Interviewer: The target is dihydrofolate reductase from an unclassified Candidatus Epulonipiscium: MINMIVAVSKNNQIGANNALPWNIKEDMKFFRTKTMGKTVIMGRKTYESIGKALPNRKNVILTTNKDLKVDGAIVVTSIEEAIKIAKEDDTFIIGGGEIYNLFMPHAEQLFITQVDTDILGDTTFPEYKDKFRCIEIVDKTDNAQKFNYKFSTWVRI

The starting nanobody, numbered sequentially along its chain, is: QVQLVESGGGSVQAGGSLRLSCAASGRTSSIVLMAWFRQAPGKERENVAVISWSSGSTYYAESVKGRFTISRDNAKNTVYLQMNSLKPEDTAVYYCAAIFWRGLDGLEADEYAYWGQGTQVTVSS

Predicted structure:
């Protein structure tokens, strides 16, 4: 199953490689719980932001650079190669914006953390509401940062 | 592309105080978290404190709560660790670390790719 997992601001904004100016402790736990022991697919810029392969997960980097080699990760140069790997196990697309765009037609579920802030990112998450139905919303508050957020789960129609 | 440089380590008697600094240079525009870890001889590197760059929200290991304070100066790209009421058990090499990606909570050493070289803290009884 191909899943996408993302945190967005009010205006569906994401930062380049998910580098938004805040973090939410419960969102971090949610991400870890969903992806642990699974396959994760990311672009080169997201990999560079992390700086290493995520531990205890099958890391796949989708890039046009045919010569890239990364210890602890599988490097693929086409979406077709990435999809073949994704069919072997539960898979999570973790960004960035270009990779979300490429995988939107193939994703079966979306896990979206919707953060109630107006902070502008430099990238927009692809439109999804015309192709996915929301099946779950869990409302949350971050008391330390004094904003609301929600975990929403979407399935392809 | 990121350099992290710790300073402020040294020797102090039990009950004393030290303040550590860690200056980040290079790729500093996208810092998400900064943290302090420590490693005593023969032990694994362990989390001491974490600070969110944007909010200033903090996490502390139970062993240092109430004695240590992490803080930041975003204009100087610097994180600090104020260590009070020091104990011999606090003796370790202290490392600064940084995360540039929102999907990591910064509590485990194996989540960090970007480390300083460390500064020695020695607390004598």
């Amino acid at each position: 199953m191909i899943n996408m997992i993302v945190a967005v601001s009010k205006n569906n904004q994401i930062g380049a490689n998910n580098a938004l100016p805040w973090n939410i402790k419960e969102d971090m736990k949610f991400f870890r719980t969903k992806t642990m022991g699974k396959t994760v697919i990311m672009g080169r810029k997201t990999y560079e932001s992390i700086g290493k392969a995520l531990p205890n997960r099958k890391n796949v980097i989708l890039t046009t650079n045919k010569d890239l080699k990364v210890d602890g990760a599988i490097v693929v140069t086409s979406i077709e190669e990435a999809i073949k790997i994704a069919k072997e196990d539960d898979t999570f697309i973790i960004g960035g914006g270009e990779i979300y765009n490429l995988f939107m037609p193939h994703a079966e579920q979306l896990f979206i953390t919707q953060v109630d802030t107006d902070i502008l990112g430099d990238t927009t998450f692809p439109e999804y509401k015309d192709k996915f139905r929301c099946i779950e919303i869990v409302d949350k508050t971050d008391n330390a940062q004094k904003f609301n957020y929600k975990f929403s789960t979407w399935v392809r129609i | 592309q990121v350099q992290l440089v710790e300073s402020g380590g040294g020797s102090v008697q039990a009950g004393g105080s030290l303040r550590l600094s860690c200056a980040a240079s290079g790729r500093t525009s996208s810092i998400v978290l900064m943290a302090w870890f420590r490693q005593a001889p023969g032990k694994e590197r362990e989390n001491v404190a974490v600070i969110s760059w944007s909010s200033g929200s903090t996490y502390y290991a139970e062993s240092v709560k109430g004695r240590f304070t992490i803080s930041r100066d975003n204009a100087k790209n610097t994180v600090y660790l104020q260590m009070n009421s020091l104990k011999p058990e606090d003796t370790a090499v202290y490392y600064c670390a940084a995360i540039f990606w929102r999907g990591l909570d910064g509590l485990e050493a194996d989540e960090y790719a970007y480390w300083g070289q460390g500064t020695q803290v020695t607390v004598s009884s």

Designer: All structures and outcomes here are computed predictions, with no experimental measurement behind them.

Interviewer: The first trial is Arg102Tyr, in the binder's CDR3. The arginine lies against the target's Ala7 and forms a salt bridge with its Asp27.

Designer: It ranks better and becomes the template, the design to beat. The tyrosine only grazes the target's Ala7, Met28, Ile94 and Tyr100. These largely nonpolar surroundings may suit an uncharged residue, despite the lost salt bridge.

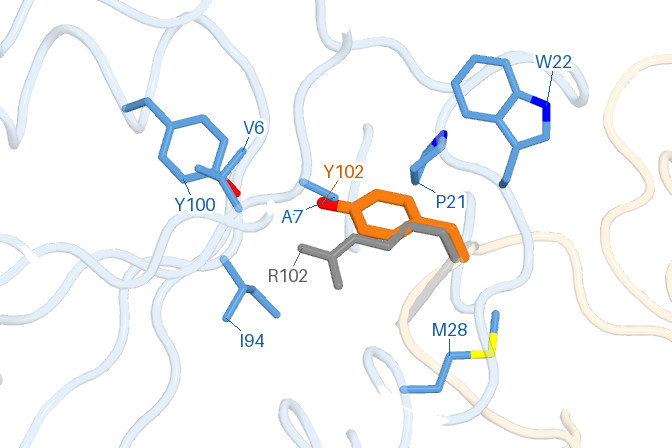
Arg102Tyr near the target's Ala7, Met28, Ile94 and Tyr100, with the old side chain gray, the new one orange and target residues blue. Dashes in these pictures mark polar contacts in a single prediction; the text counts only contacts that most of the models share.

Interviewer: What about Gly106Pro? This CDR3 glycine has no lasting contact with the target.

Designer: The design ranks far better, and the template takes the proline. It rests against the target's Met28, while the binder's Tyr102 gains a hydrogen bond to the target's Ala7 backbone. Proline probably stiffens the loop as well as adding nonpolar contact.

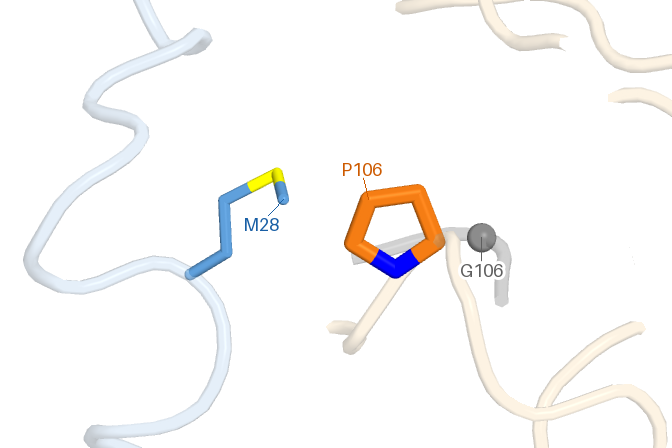
Gly106Pro with the target's Met28.

Interviewer: In CDR1, Arg27 now just brushes the target's Glu48 and Ser49. How does Arg27Lys fare?

Designer: It ranks about the same, so arginine stays. Lysine finds no steady partner, but there seems little to lose here.

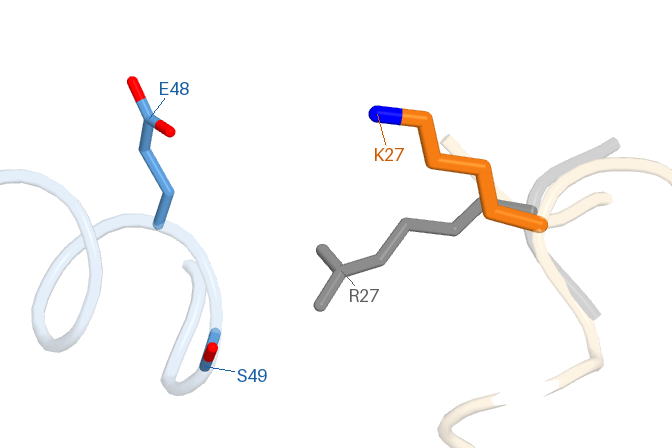
Arg27Lys with the target's Glu48 and Ser49.

Interviewer: Phe100Asp changes a CDR3 residue that leans on the target's Ser49.

Designer: That ranks worse. Aspartate still touches Ser49, but the binder's Tyr114 loses contact with the target's Gly51. A negative charge may be unwelcome so near the target's Glu48.

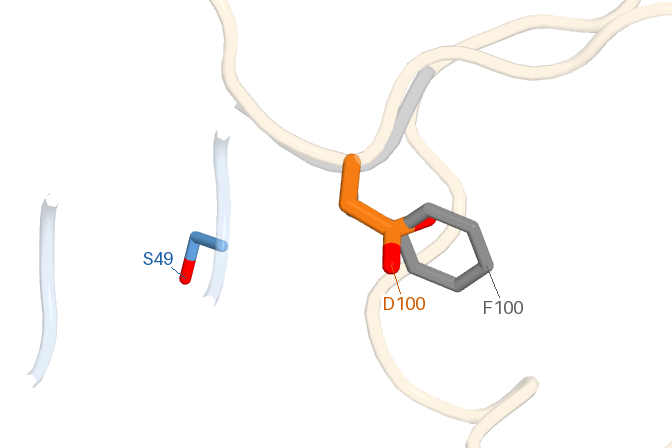
Phe100Asp with the target's Ser49.

Interviewer: And Asp110Tyr? This CDR3 aspartate makes a salt bridge with the target's Arg32, a backbone hydrogen bond with its Lys52 and a contact with its Pro55.

Designer: The result ranks worse. Tyrosine keeps the latter two but offers Arg32 only a hydrogen bond. The binder's Glu111 also loses its bridge to Arg32, although Asp105 gains one. Charge pairing at 110 appears to matter.

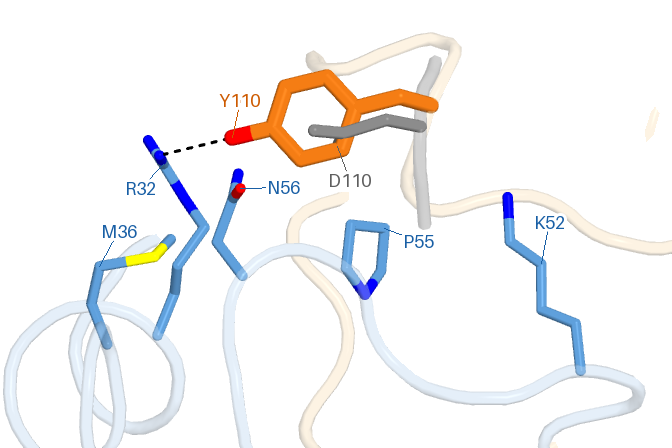
Asp110Tyr with the target's Arg32, Lys52 and Pro55.

Interviewer: Gly103, in CDR3, hardly reaches the target's Phe31. What does Gly103Val do?

Designer: It ranks worse, even though valine packs against Phe31. The binder's Ser57 loses touch with the target's Gln145. Perhaps a side chain that branches next to the backbone strains this loop.

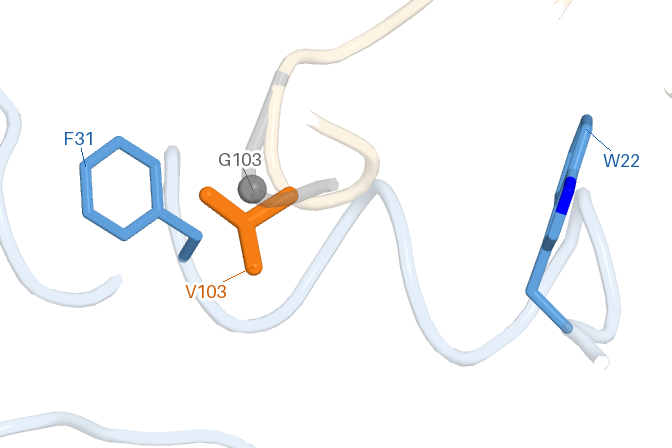
Gly103Val with the target's Trp22 and Phe31.

Interviewer: Ser52Asn is in CDR2, where the serine now has no consistent partner.

Designer: The ranking hardly moves, and serine remains. Asparagine skims the target's Leu20, Trp22 and Ile24, apparently too lightly to help.

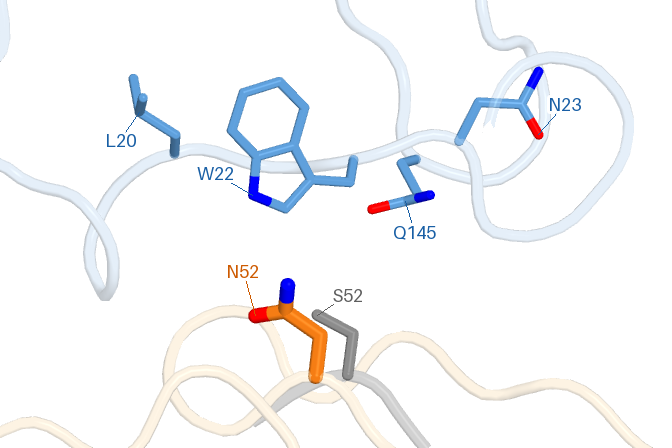
Ser52Asn with the target's Leu20, Trp22 and Asn23.

Interviewer: What happens with Trp101His? This CDR3 tryptophan sits among the target's Phe31, Thr46, Ser49, Ile50 and Ile94.

Designer: Histidine ranks worse. Of those partners it keeps only Ser49 and Ile50, and it adds a hydrogen bond to Ser49. Neighboring Tyr102 trades its bond to the target's Ala7 for one to the target's Asp27. A small polar ring probably fills this mostly hydrophobic pocket poorly.

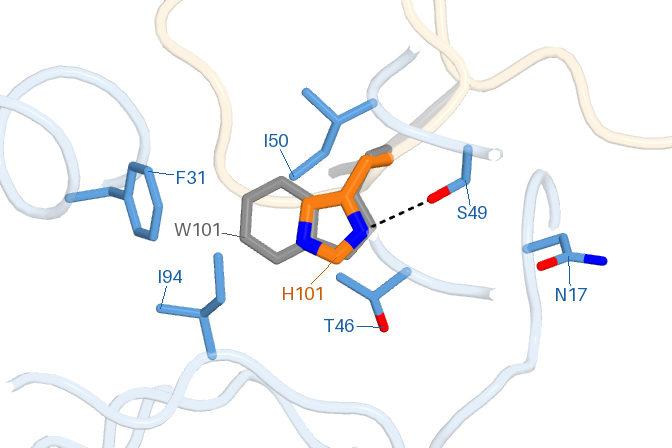
Trp101His with the target's Phe31, Thr46, Ser49, Ile50 and Ile94.

Interviewer: Glu108 in CDR3 lies along the target's Arg32 and forms a salt bridge with it. How about Glu108Tyr?

Designer: The two rank about level, so glutamate stays. Tyrosine keeps the packing without the bridge. The binder's Asp110 and Glu111 already pair with Arg32, which may make a third acid dispensable.

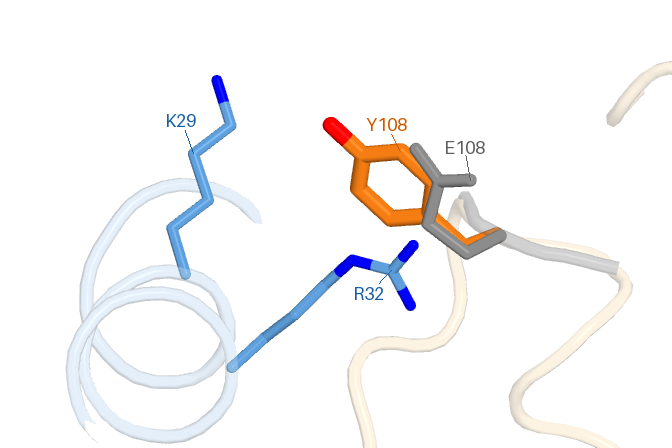
Glu108Tyr with the target's Lys29 and Arg32.

Interviewer: Gly103Ser returns to the glycine that is barely within reach of the target's Phe31.

Designer: It ranks much like the template and is not kept. Serine touches Phe31 and seems to fit, but brings little nonpolar surface.

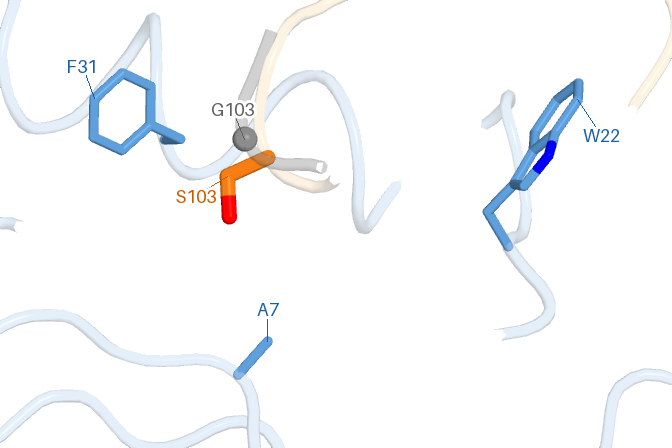
Gly103Ser with the target's Ala7, Trp22 and Phe31.

Interviewer: And Gly103Met, at that same glycine beside Phe31?

Designer: This ranks better and joins the template. Methionine packs against both Phe31 and the target's Ile5, on a strand, while the binder's Tyr59 gains contact with the target's Ile24. A long, flexible, unbranched side chain can probably reach hydrophobic surface that valine and serine cannot.

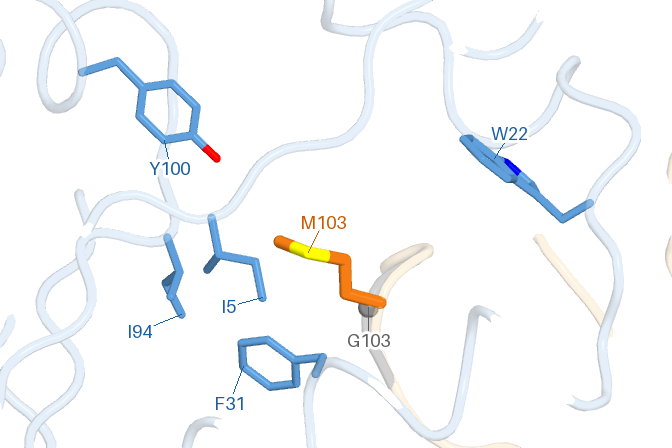
Gly103Met with the target's Ile5, Phe31 and Ile94.

Interviewer: Glu111Leu alters a CDR3 residue that forms salt bridges with the target's Arg32 and Arg57.

Designer: The design ranks far worse. Leucine touches only the target's Pro55, and the nanobody shifts position. Its Met103 loses the target's Ile5, and its Val50 and Tyr59 lose the target's Ile24. The double salt bridge likely anchors the whole arrangement.

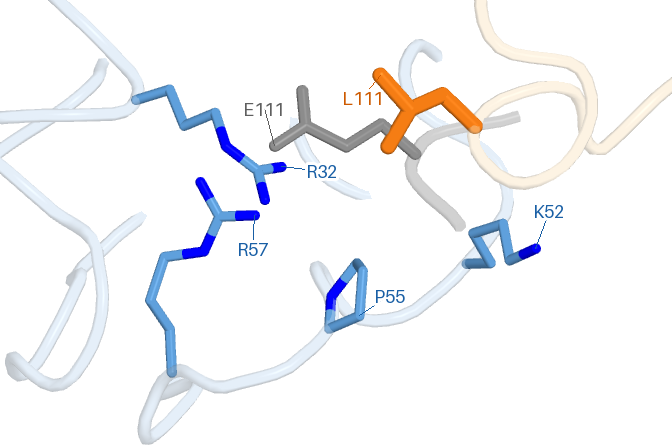
Glu111Leu with the target's Arg32, Pro55 and Arg57.

Interviewer: What of Phe100Leu, again at the binder residue resting on the target's Ser49?

Designer: There is no real change in rank, and phenylalanine stays. Leucine keeps that contact. Given the aspartate result, nonpolar character seems to count for more than the ring.

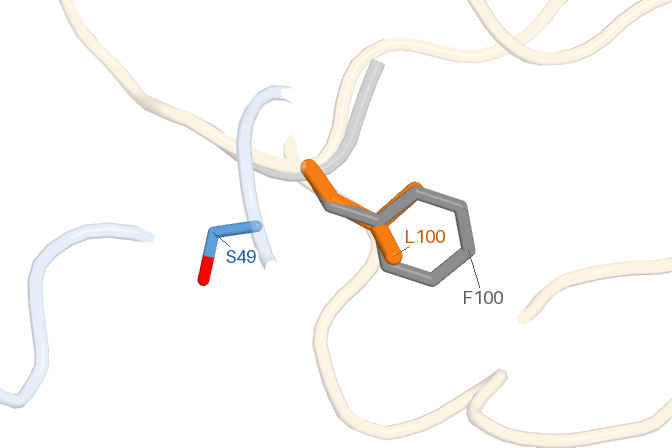
Phe100Leu with the target's Ser49.

Interviewer: Trp101Phe revisits the tryptophan in the pocket lined by the target's Phe31, Thr46, Ser49, Ile50 and Ile94.

Designer: It ranks about even, leaving tryptophan in place. Phenylalanine keeps all those partners except Phe31. Unlike histidine, it is apparently hydrophobic enough for the pocket.

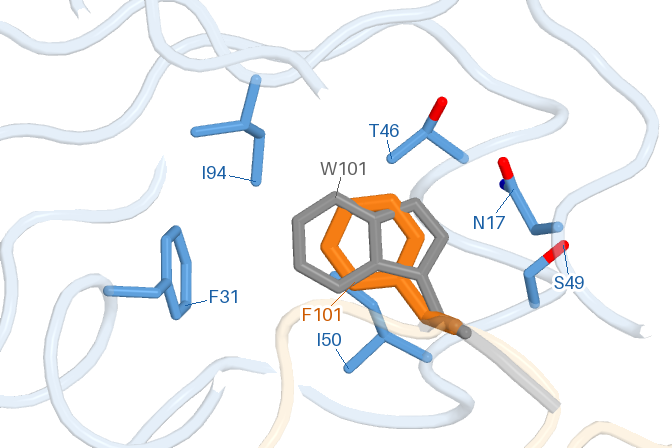
Trp101Phe with the target's Phe31, Thr46, Ser49, Ile50 and Ile94.

Interviewer: In CDR2, Ser55 hydrogen-bonds to the target's Gln145. Does Ser55Thr change anything?

Designer: It ranks similarly and is not carried forward. Threonine preserves the bond and adds contact with the target's Pro21. Either hydroxyl seems to serve.

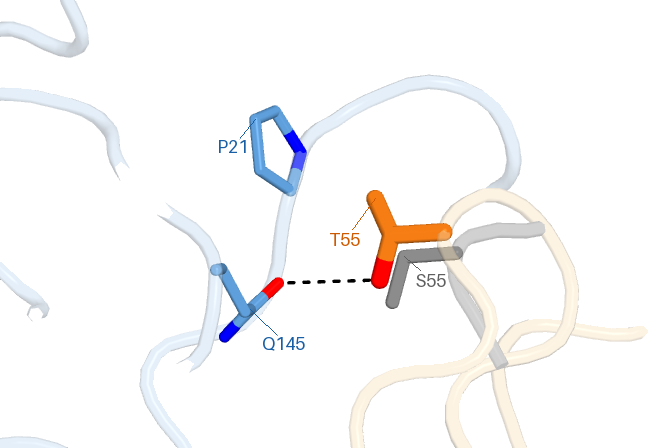
Ser55Thr with the target's Pro21 and Gln145.

Interviewer: And Tyr102Ser? The tyrosine now bonds to the target's Ala7 backbone and packs against its Ala7, Asn17 and Trp22.

Designer: The ranking is essentially unchanged, so tyrosine stays. Serine keeps only Asn17, but the binder's Met103 picks up Ala7, which may compensate. The earlier gain here could owe more to removing arginine than to adding a ring.

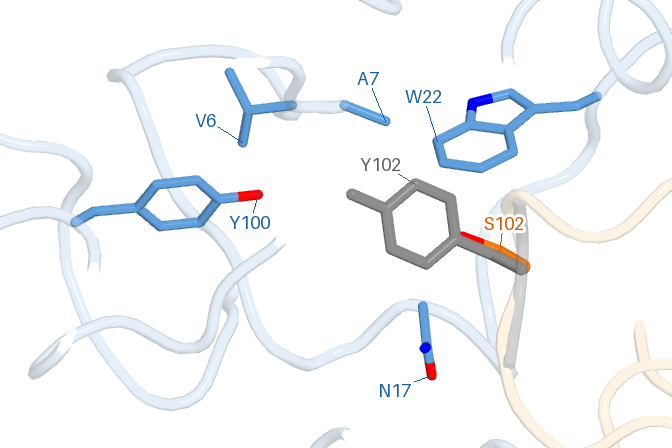
Tyr102Ser with the target's Ala7, Asn17 and Trp22.

Interviewer: Which design comes out best overall?

Designer: The one carrying Arg102Tyr + Gly106Pro + Gly103Met, which ranks far better than the start and has a confidently predicted interface: QVQLVESGGGSVQAGGSLRLSCAASGRTSSIVLMAWFRQAPGKERENVAVISWSSGSTYYAESVKGRFTISRDNAKNTVYLQMNSLKPEDTAVYYCAAIFWYMLDPLEADEYAYWGQGTQVTVSS

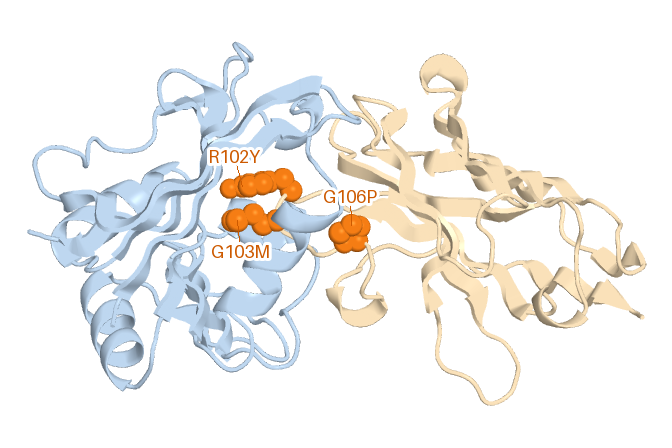
The final complex, with the target pale blue, the binder pale orange and side chains that differ from the start as orange spheres.

Interviewer: So what does this target want from a binder?

Designer: The predictions favor a CDR3 that combines hydrophobic packing with acidic anchors. For packing, they favor tryptophan or phenylalanine at 101, in the pocket by the target's Ile50 and Ile94, methionine at 103 reaching its Ile5 and Phe31, and proline at 106 against its Met28. Position 100 suits a nonpolar residue and 102 an uncharged one.

The anchors are the binder's Glu111, paired with the target's Arg32 and Arg57, and Asp110, paired with Arg32. Binder positions 27, 52, 55 and 108 tolerate the substitutions tried. The changes to avoid are aspartate at 100, histidine at 101, valine at 103 and removing the charge at 110 or, above all, 111.